The target is a GvpL/GvpF family gas vesicle protein from Streptomyces: MTEVITYAYAVARDTDGVLEAELSGLPGVADAPVHLVHTRHCDDEVAAASPVPAQDFQEAALRTHLEDLDWLESVARAHHRVIEALAARTTVLPLRLATVVAA

The starting design is an 84-residue minibinder: MKKELRDAIFDALWQNMGFYKLDLESQLEQFKELIKLRNQIKDSDDPEAKKVVRILSFLIGTMFYFLESYSEYYEALKKFLKNN

This is the structural model for those sequences.
Amino acid sequence: MTEVITYAYAVARDTDGVLEAELSGLPGVADAPVHLVHTRHCDDEVAAASPVPAQDFQEAALRTHLEDLDWLESVARAHHRVIEALAARTTVLPLRLATVVAA
Amino acid sequence: MKKELRDAIFDALWQNMGFYKLDLESQLEQFKELIKLRNQIKDSDDPEAKKVVRILSFLIGTMFYFLESYSEYYEALKKFLKNN
């Protein structure tokens, strides 16, 4: 079955604890749900992220997918959509397209 | 679109992917390059070029949010220093 890795969209501040609700139902890359990830040692810093298939988003797969313009457009559109949603509520520091964290 | 231009665009797209230090000078140079490349193909009738324009527009839009956040952080720091 499909192994997943983490696609990271941005770092943001969530001082009110309301960003999760604002992201509820927002489709991310690969139509995946968008979640917040906290660090144990940061105040209110969160990362917005989605689980994505490793076979499509690992570096080697990204090199192959770069030439698939429809796929690339869908990723770029979804990334930008998440950034827009966060920016409406808080200060957001966008990460670059296809920033992934392996397991 | 011409092969040389297509190659330059895909190279720029690849260089804008993956983990990156948030170095302002590097981000500004990448931002200017993406705008330059988009301007070179923005009036093309080629369906591939139209898709690339949309992709570049999403990337450029994301970089505007990066610059906005940097400006807000800088303004907050200026205010703190002024008051202390």
């Amino acid at each position: 079955m499909t192994e997943v890795i983490t696609y990271a969209y941005a770092v943001a501040r969530d001082t009110d604890g309301v960003l999760e609700a604002e992201l509820s139902g927002l489709p991310g890359v690969a139509d995946a749900p968008v979640h917040l990830v906290h660090t144990r040692h940061c105040d209110d810093e969160v990362a917005a992220a989605s689980p994505v298939p490793a076979q499509d988003f690992q570096e080697a797969a990204l090199r192959t997918h770069l030439e698939d313009l429809d796929w690339l457009e869908s990723v770029a559109r979804a990334h930008h959509r998440v950034i827009e949603a966060l920016a409406a509520r808080t200060t957001v520091l966008p990460l670059r397209l296809a920033t992934v964290v392996a397991a | 679109m011409k092969k040389e231009l297509r190659d330059a665009i895909f190279d720029a797209l690849w260089q804008n992917m993956g983990f990156y230090k948030l170095d302002l000078e590097s981000q500004l140079e990448q931002f200017k390059e993406l705008i330059k490349l988009r301007n070179q193909i923005k009036d093309s009738d080629d369906p591939e070029a139209k898709k690339v324009v949309r992709i570049l527009s999403f990337l450029i839009g994301t970089m505007f949010y990066f610059l906005e956040s940097y400006s807000e952080y800088y303004e907050a720091l200026k205010k703190f220093l002024k008051n202390n």

The site combines a helical stretch of the target, E59 to A87, with an extended segment, T91 to T99. The binder's first helix lays F10 and W14 against a patch formed by target L62, L66 and L69. The following loop meets the backbone of target L97, and the third helix runs from target L69 past H80 to P94. All structures and outcomes here are computed rather than measured, with each substitution judged by how its predicted interface ranks against the incumbent, the best design so far.

Trial 1 makes L13D in the first helix, where the leucine grazes target L66 and L72. The variant ranks far lower. No reliable pose emerges, plausibly because a carboxylate is costly to bury among leucines.

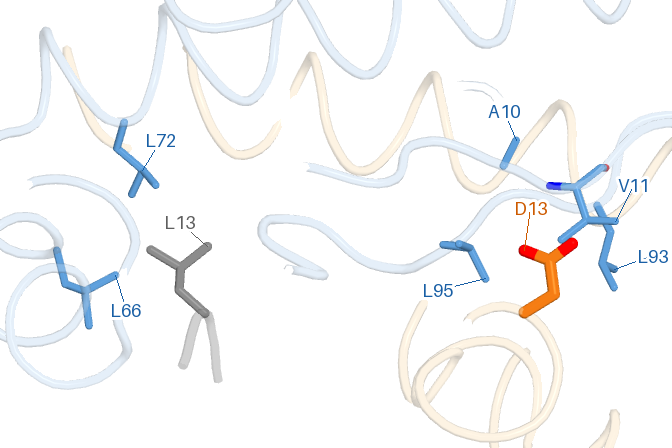
L13D overlaid on the earlier pose near target L66 and L72, with the old side chain gray, the new one orange and target residues blue. Dashes in these pictures mark polar contacts in a single prediction; the text goes by what most predictions agree on, which may be fewer bonds.

Trial 2 tests N16L at the end of that helix, where asparagine lightly touches target R96 and L97. It ranks lower. The leucine finds no lasting partner, binder Q15 loses its hydrogen bond to target R96, and binder W14 leaves target E59 and L62. The asparagine may help position its neighbours.

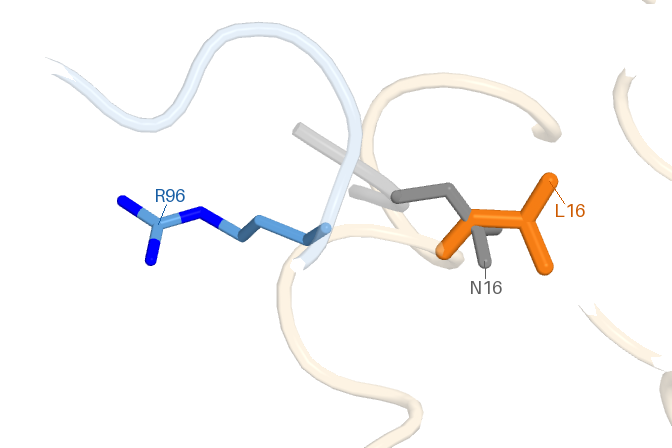
N16L beside target R96.

Trial 3 combines M17F+Y20H+T62Y. In the loop, M17 rests on target L62 and L97 and Y20 brushes target R96; in the third helix, T62 meets target P94. The combination ranks higher and becomes the incumbent. F17 extends its packing to target L66, L72 and A98, both new loop residues make backbone hydrogen bonds to target R96, and Y62 lies against target H79, H80, I83 and L97. Fuller coverage of nonpolar surface probably helps, though no single substitution can take the credit.

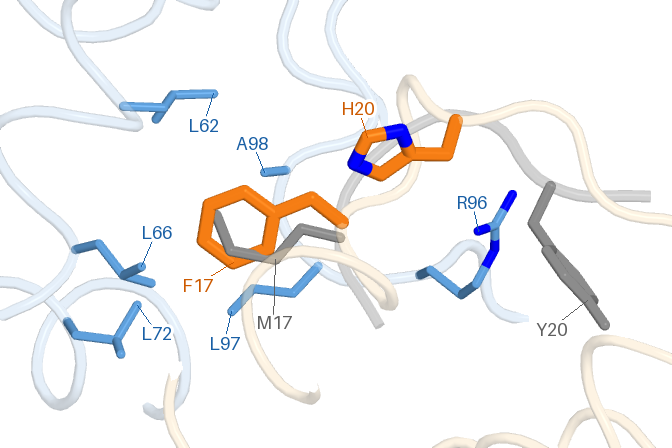
M17F and Y20H with target L62, L66, L72, R96 and L97.

Trial 4 introduces K79R at a third-helix position with no steady target partner. The ranking is about level, and the lysine stays. Arginine keeps the charge and only skims target E45, consistent with a peripheral role.

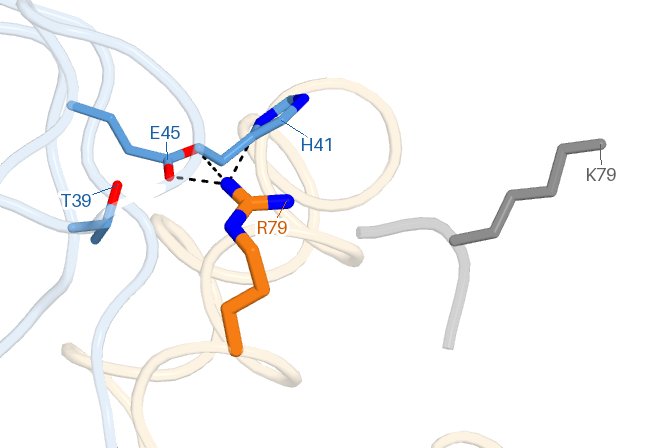
K79R near target T39, H41 and E45.

In trial 5, I55F replaces a third-helix isoleucine seated against target L69, L72 and E73. This design ranks far lower and cannot be placed with confidence. The ring is probably too bulky for the space between the helices.

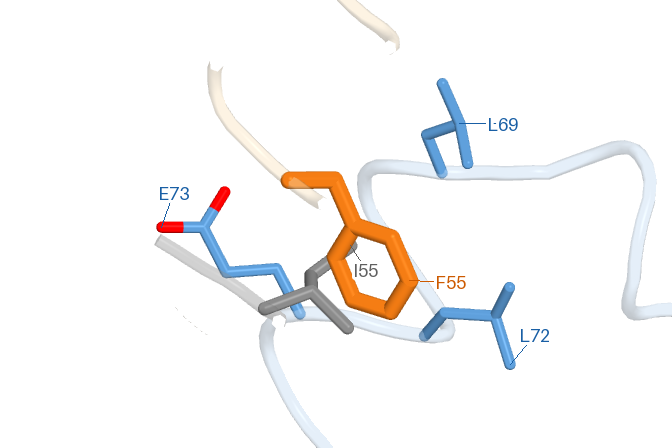
I55F with target L69, L72 and E73.

Trial 6 makes F19Q+I55E+F58Y. Besides that isoleucine, it replaces loop residue F19, which contacts target E59, L62, A98 and V100, and third-helix F58, which covers target A76, R77 and H80. The result ranks far lower, with no dependable pose. Putting polar groups at two hydrophobic contacts is a likely cause, but the three effects cannot be separated.

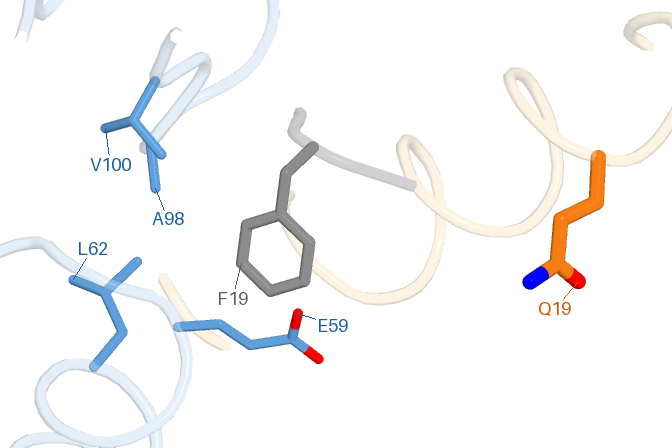
F19Q overlaid on the earlier pose near target E59, L62, A98 and V100.

Trial 7 applies W14V+K51Y+Y62N. W14 spans target E59, L62, R63 and L66; third-helix K51 touches target L69 and forms a salt bridge with target D70; Y62 sits by target H80 and I83. Together the substitutions rank far lower. No convincing complex is predicted, perhaps because two large aromatic surfaces and an ion pair disappear at once.

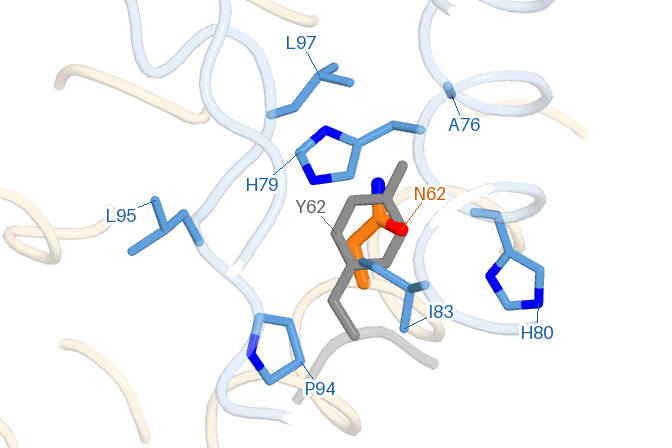
Y62N overlaid on the earlier pose near target H79, H80, I83 and L97.

Trial 8, Y65W, enlarges a third-helix ring that lies on target I83, A87 and P94. It ranks about the same and is not kept. Tryptophan also reaches target H80, E84 and V92, so the site seems to have room for either ring, but the added contacts bring no evident benefit.

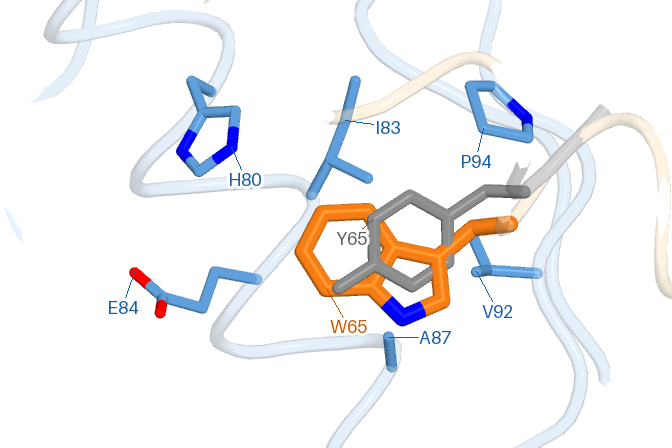
Y65W with target H80, I83, E84, A87, V92 and P94.

Trial 9 tests F17M+G18P+V52L. F17 sits among the target's leucines, G18 bonds to the backbone of target L97 and A98, and third-helix V52 touches target L69. The ranking hardly moves, and the incumbent stands. Methionine packs only against target L97, proline trades glycine's hydrogen bonds for packing against target R96, A98 and T99, and L52 still meets target L69. Gains and losses may cancel.

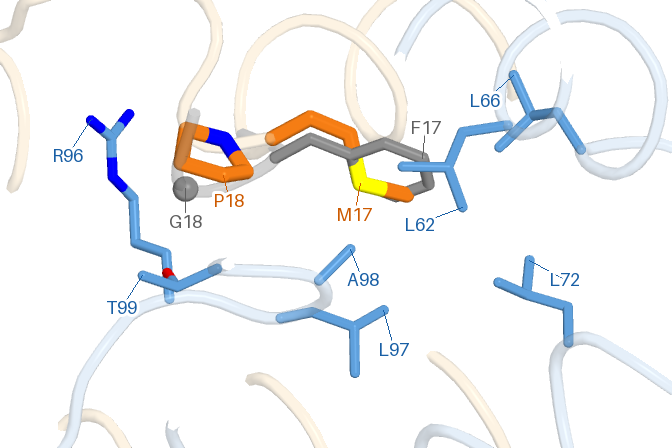
F17M and G18P with target L62, L66, L72 and R96 to T99.

In trial 10, Y62E puts an acid in place of the ring contacting target H79, H80, I83 and L97. The variant ranks higher and takes over as incumbent. Glutamate still packs against target H80 and I83, and now hydrogen-bonds to both the side chain and the backbone of that histidine. A polar partner appears to suit this spot better than broad aromatic cover.

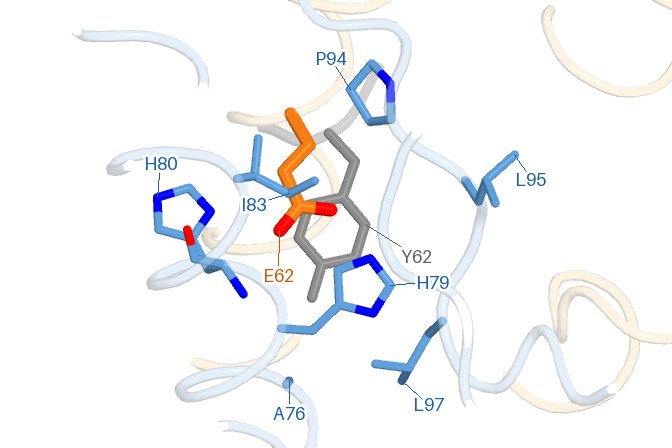
Y62E with target H79, H80, I83 and L97.

Trial 11, N16Q, lengthens a residue that now leans on target R96 and makes a backbone hydrogen bond to it. Its rank is lower. Q16 bonds instead to the backbone of target L97, while binder Q15 takes up a bond to target R96. Since leucine also fares worse here, asparagine's particular length and shape may matter more than polarity alone.

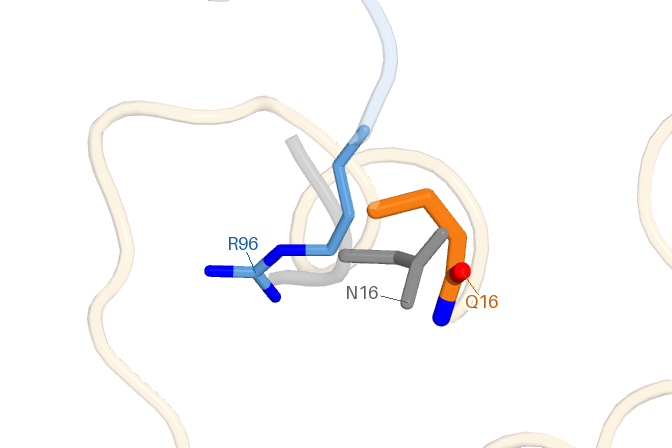
N16Q beside target R96.

Trial 12 makes Q27M in the second helix, where glutamine only just reaches target R96. The design ranks far lower, and its placement is uncertain. So faint a contact does not explain the drop, though the amide might support the binder's own fold.

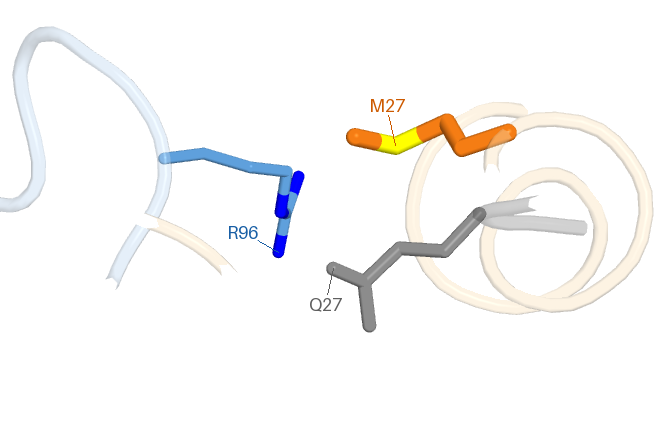
Q27M overlaid on the earlier pose near target R96.

Trial 13 combines L13F+F19Y+Q27M. L13 skims target L66 and L72, F19 contacts target E59, L62 and A98, and Q27 borders target R96. This set ranks far lower, without a trustworthy pose. Q27M alone is enough for such a fall, so little can be concluded about the other two substitutions.

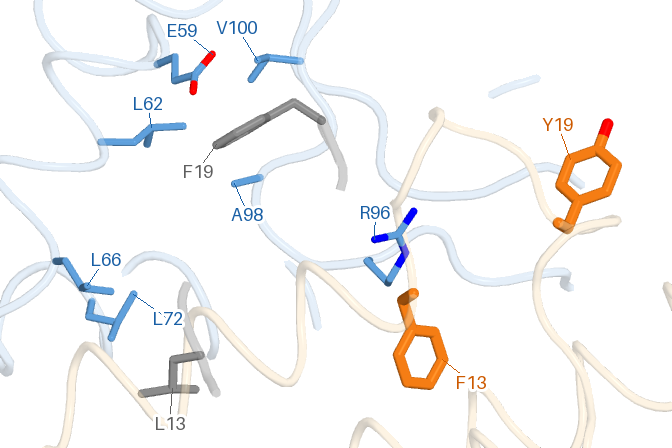
F19Y and L13F overlaid on the earlier pose near target E59, L62, L66 and L72.

Trial 14, F58N, replaces the ring lying across target A76, R77 and H80. It ranks lower than the incumbent. Asparagine reaches only the histidine, and contacts lapse along the helix, including binder E62's bond to the backbone of target H80 and binder F66's packing against target P94. The ring probably helps seat the whole helix.

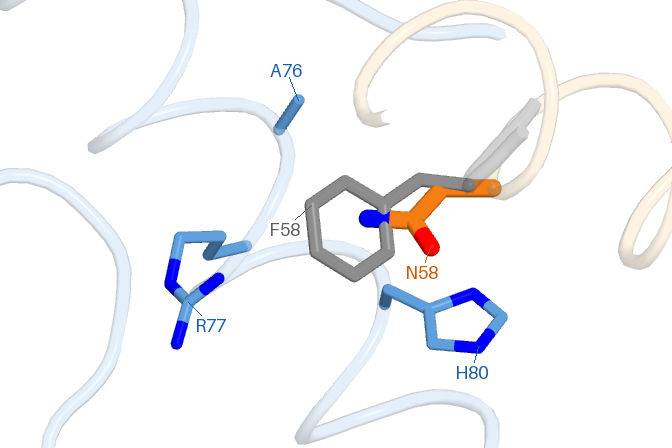
F58N with target A76, R77 and H80.

In trial 15, F17W enlarges the loop residue nestled among target L62, L66, L72, L97 and A98. The substitution ranks far lower. Tryptophan lies against target R96 and bonds to the backbone of target L97, while binder F10 and W14 lose part of their packing. The indole appears too large for the leucine cluster.

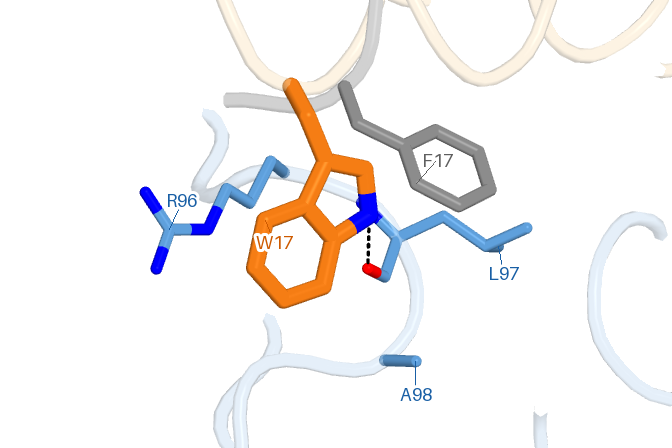
F17W with target R96, L97 and A98.

Trial 16, E62D, shortens the acid that bonds to target H80 and touches target I83. This variant ranks higher and becomes the incumbent. Aspartate keeps the packing and the hydrogen bond to the histidine side chain, though not the one to its backbone. The contacts do not account for the gain; a shorter, less flexible side chain may simply fit more easily.

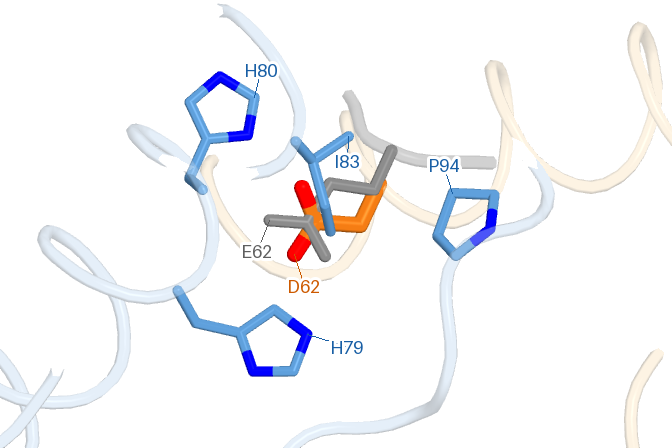
E62D with target H79, H80, I83 and P94.

Trial 17 makes Y73K at a third-helix position lacking any persistent target contact. The rank is essentially unchanged, and tyrosine is retained. Lysine finds no partner either, and the loss of binder S69's hydrogen bond to target V92 has no apparent cost.

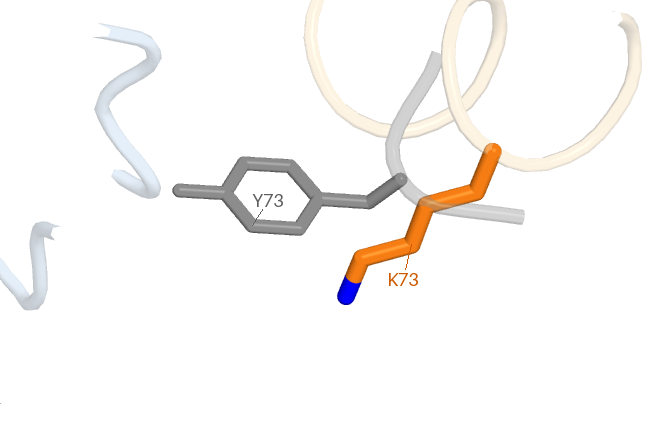
Y73K, with no target residue close enough to be drawn.

The best design carries M17F+Y20H+T62D, ranks far higher than the start and has a confidently predicted interface: MKKELRDAIFDALWQNFGFHKLDLESQLEQFKELIKLRNQIKDSDDPEAKKVVRILSFLIGDMFYFLESYSEYYEALKKFLKNN

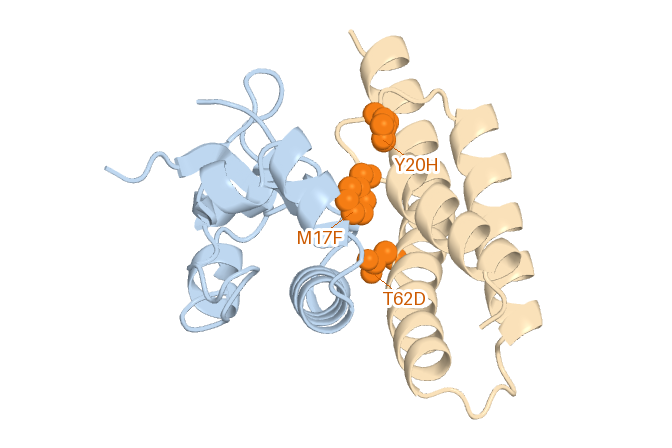
The final complex, with the target pale blue, the binder pale orange and the side chains that differ from the start as orange spheres.

The predictions favor a binder that covers target L62, L66, L69 and L72 with closely fitted hydrophobic side chains, here F10, W14, F17, F19 and I55. Next to that patch, the backbone of binder residues 17 to 20 hydrogen-bonds to target R96 to A98, with asparagine preferred at binder position 16 and glutamine at 27. Target H80 is best served by an aromatic ring at binder position 58 and a short acid at 62, while position 65 accepts tyrosine or tryptophan against target I83 and P94.

The predictions disfavor an acid at binder position 13, an oversized ring such as tryptophan at 17 or phenylalanine at 55, and a small polar residue at 58. Substitutions at the outlying binder positions 73 and 79 make little difference, but light contact is no guarantee of freedom, as positions 13 and 27 show.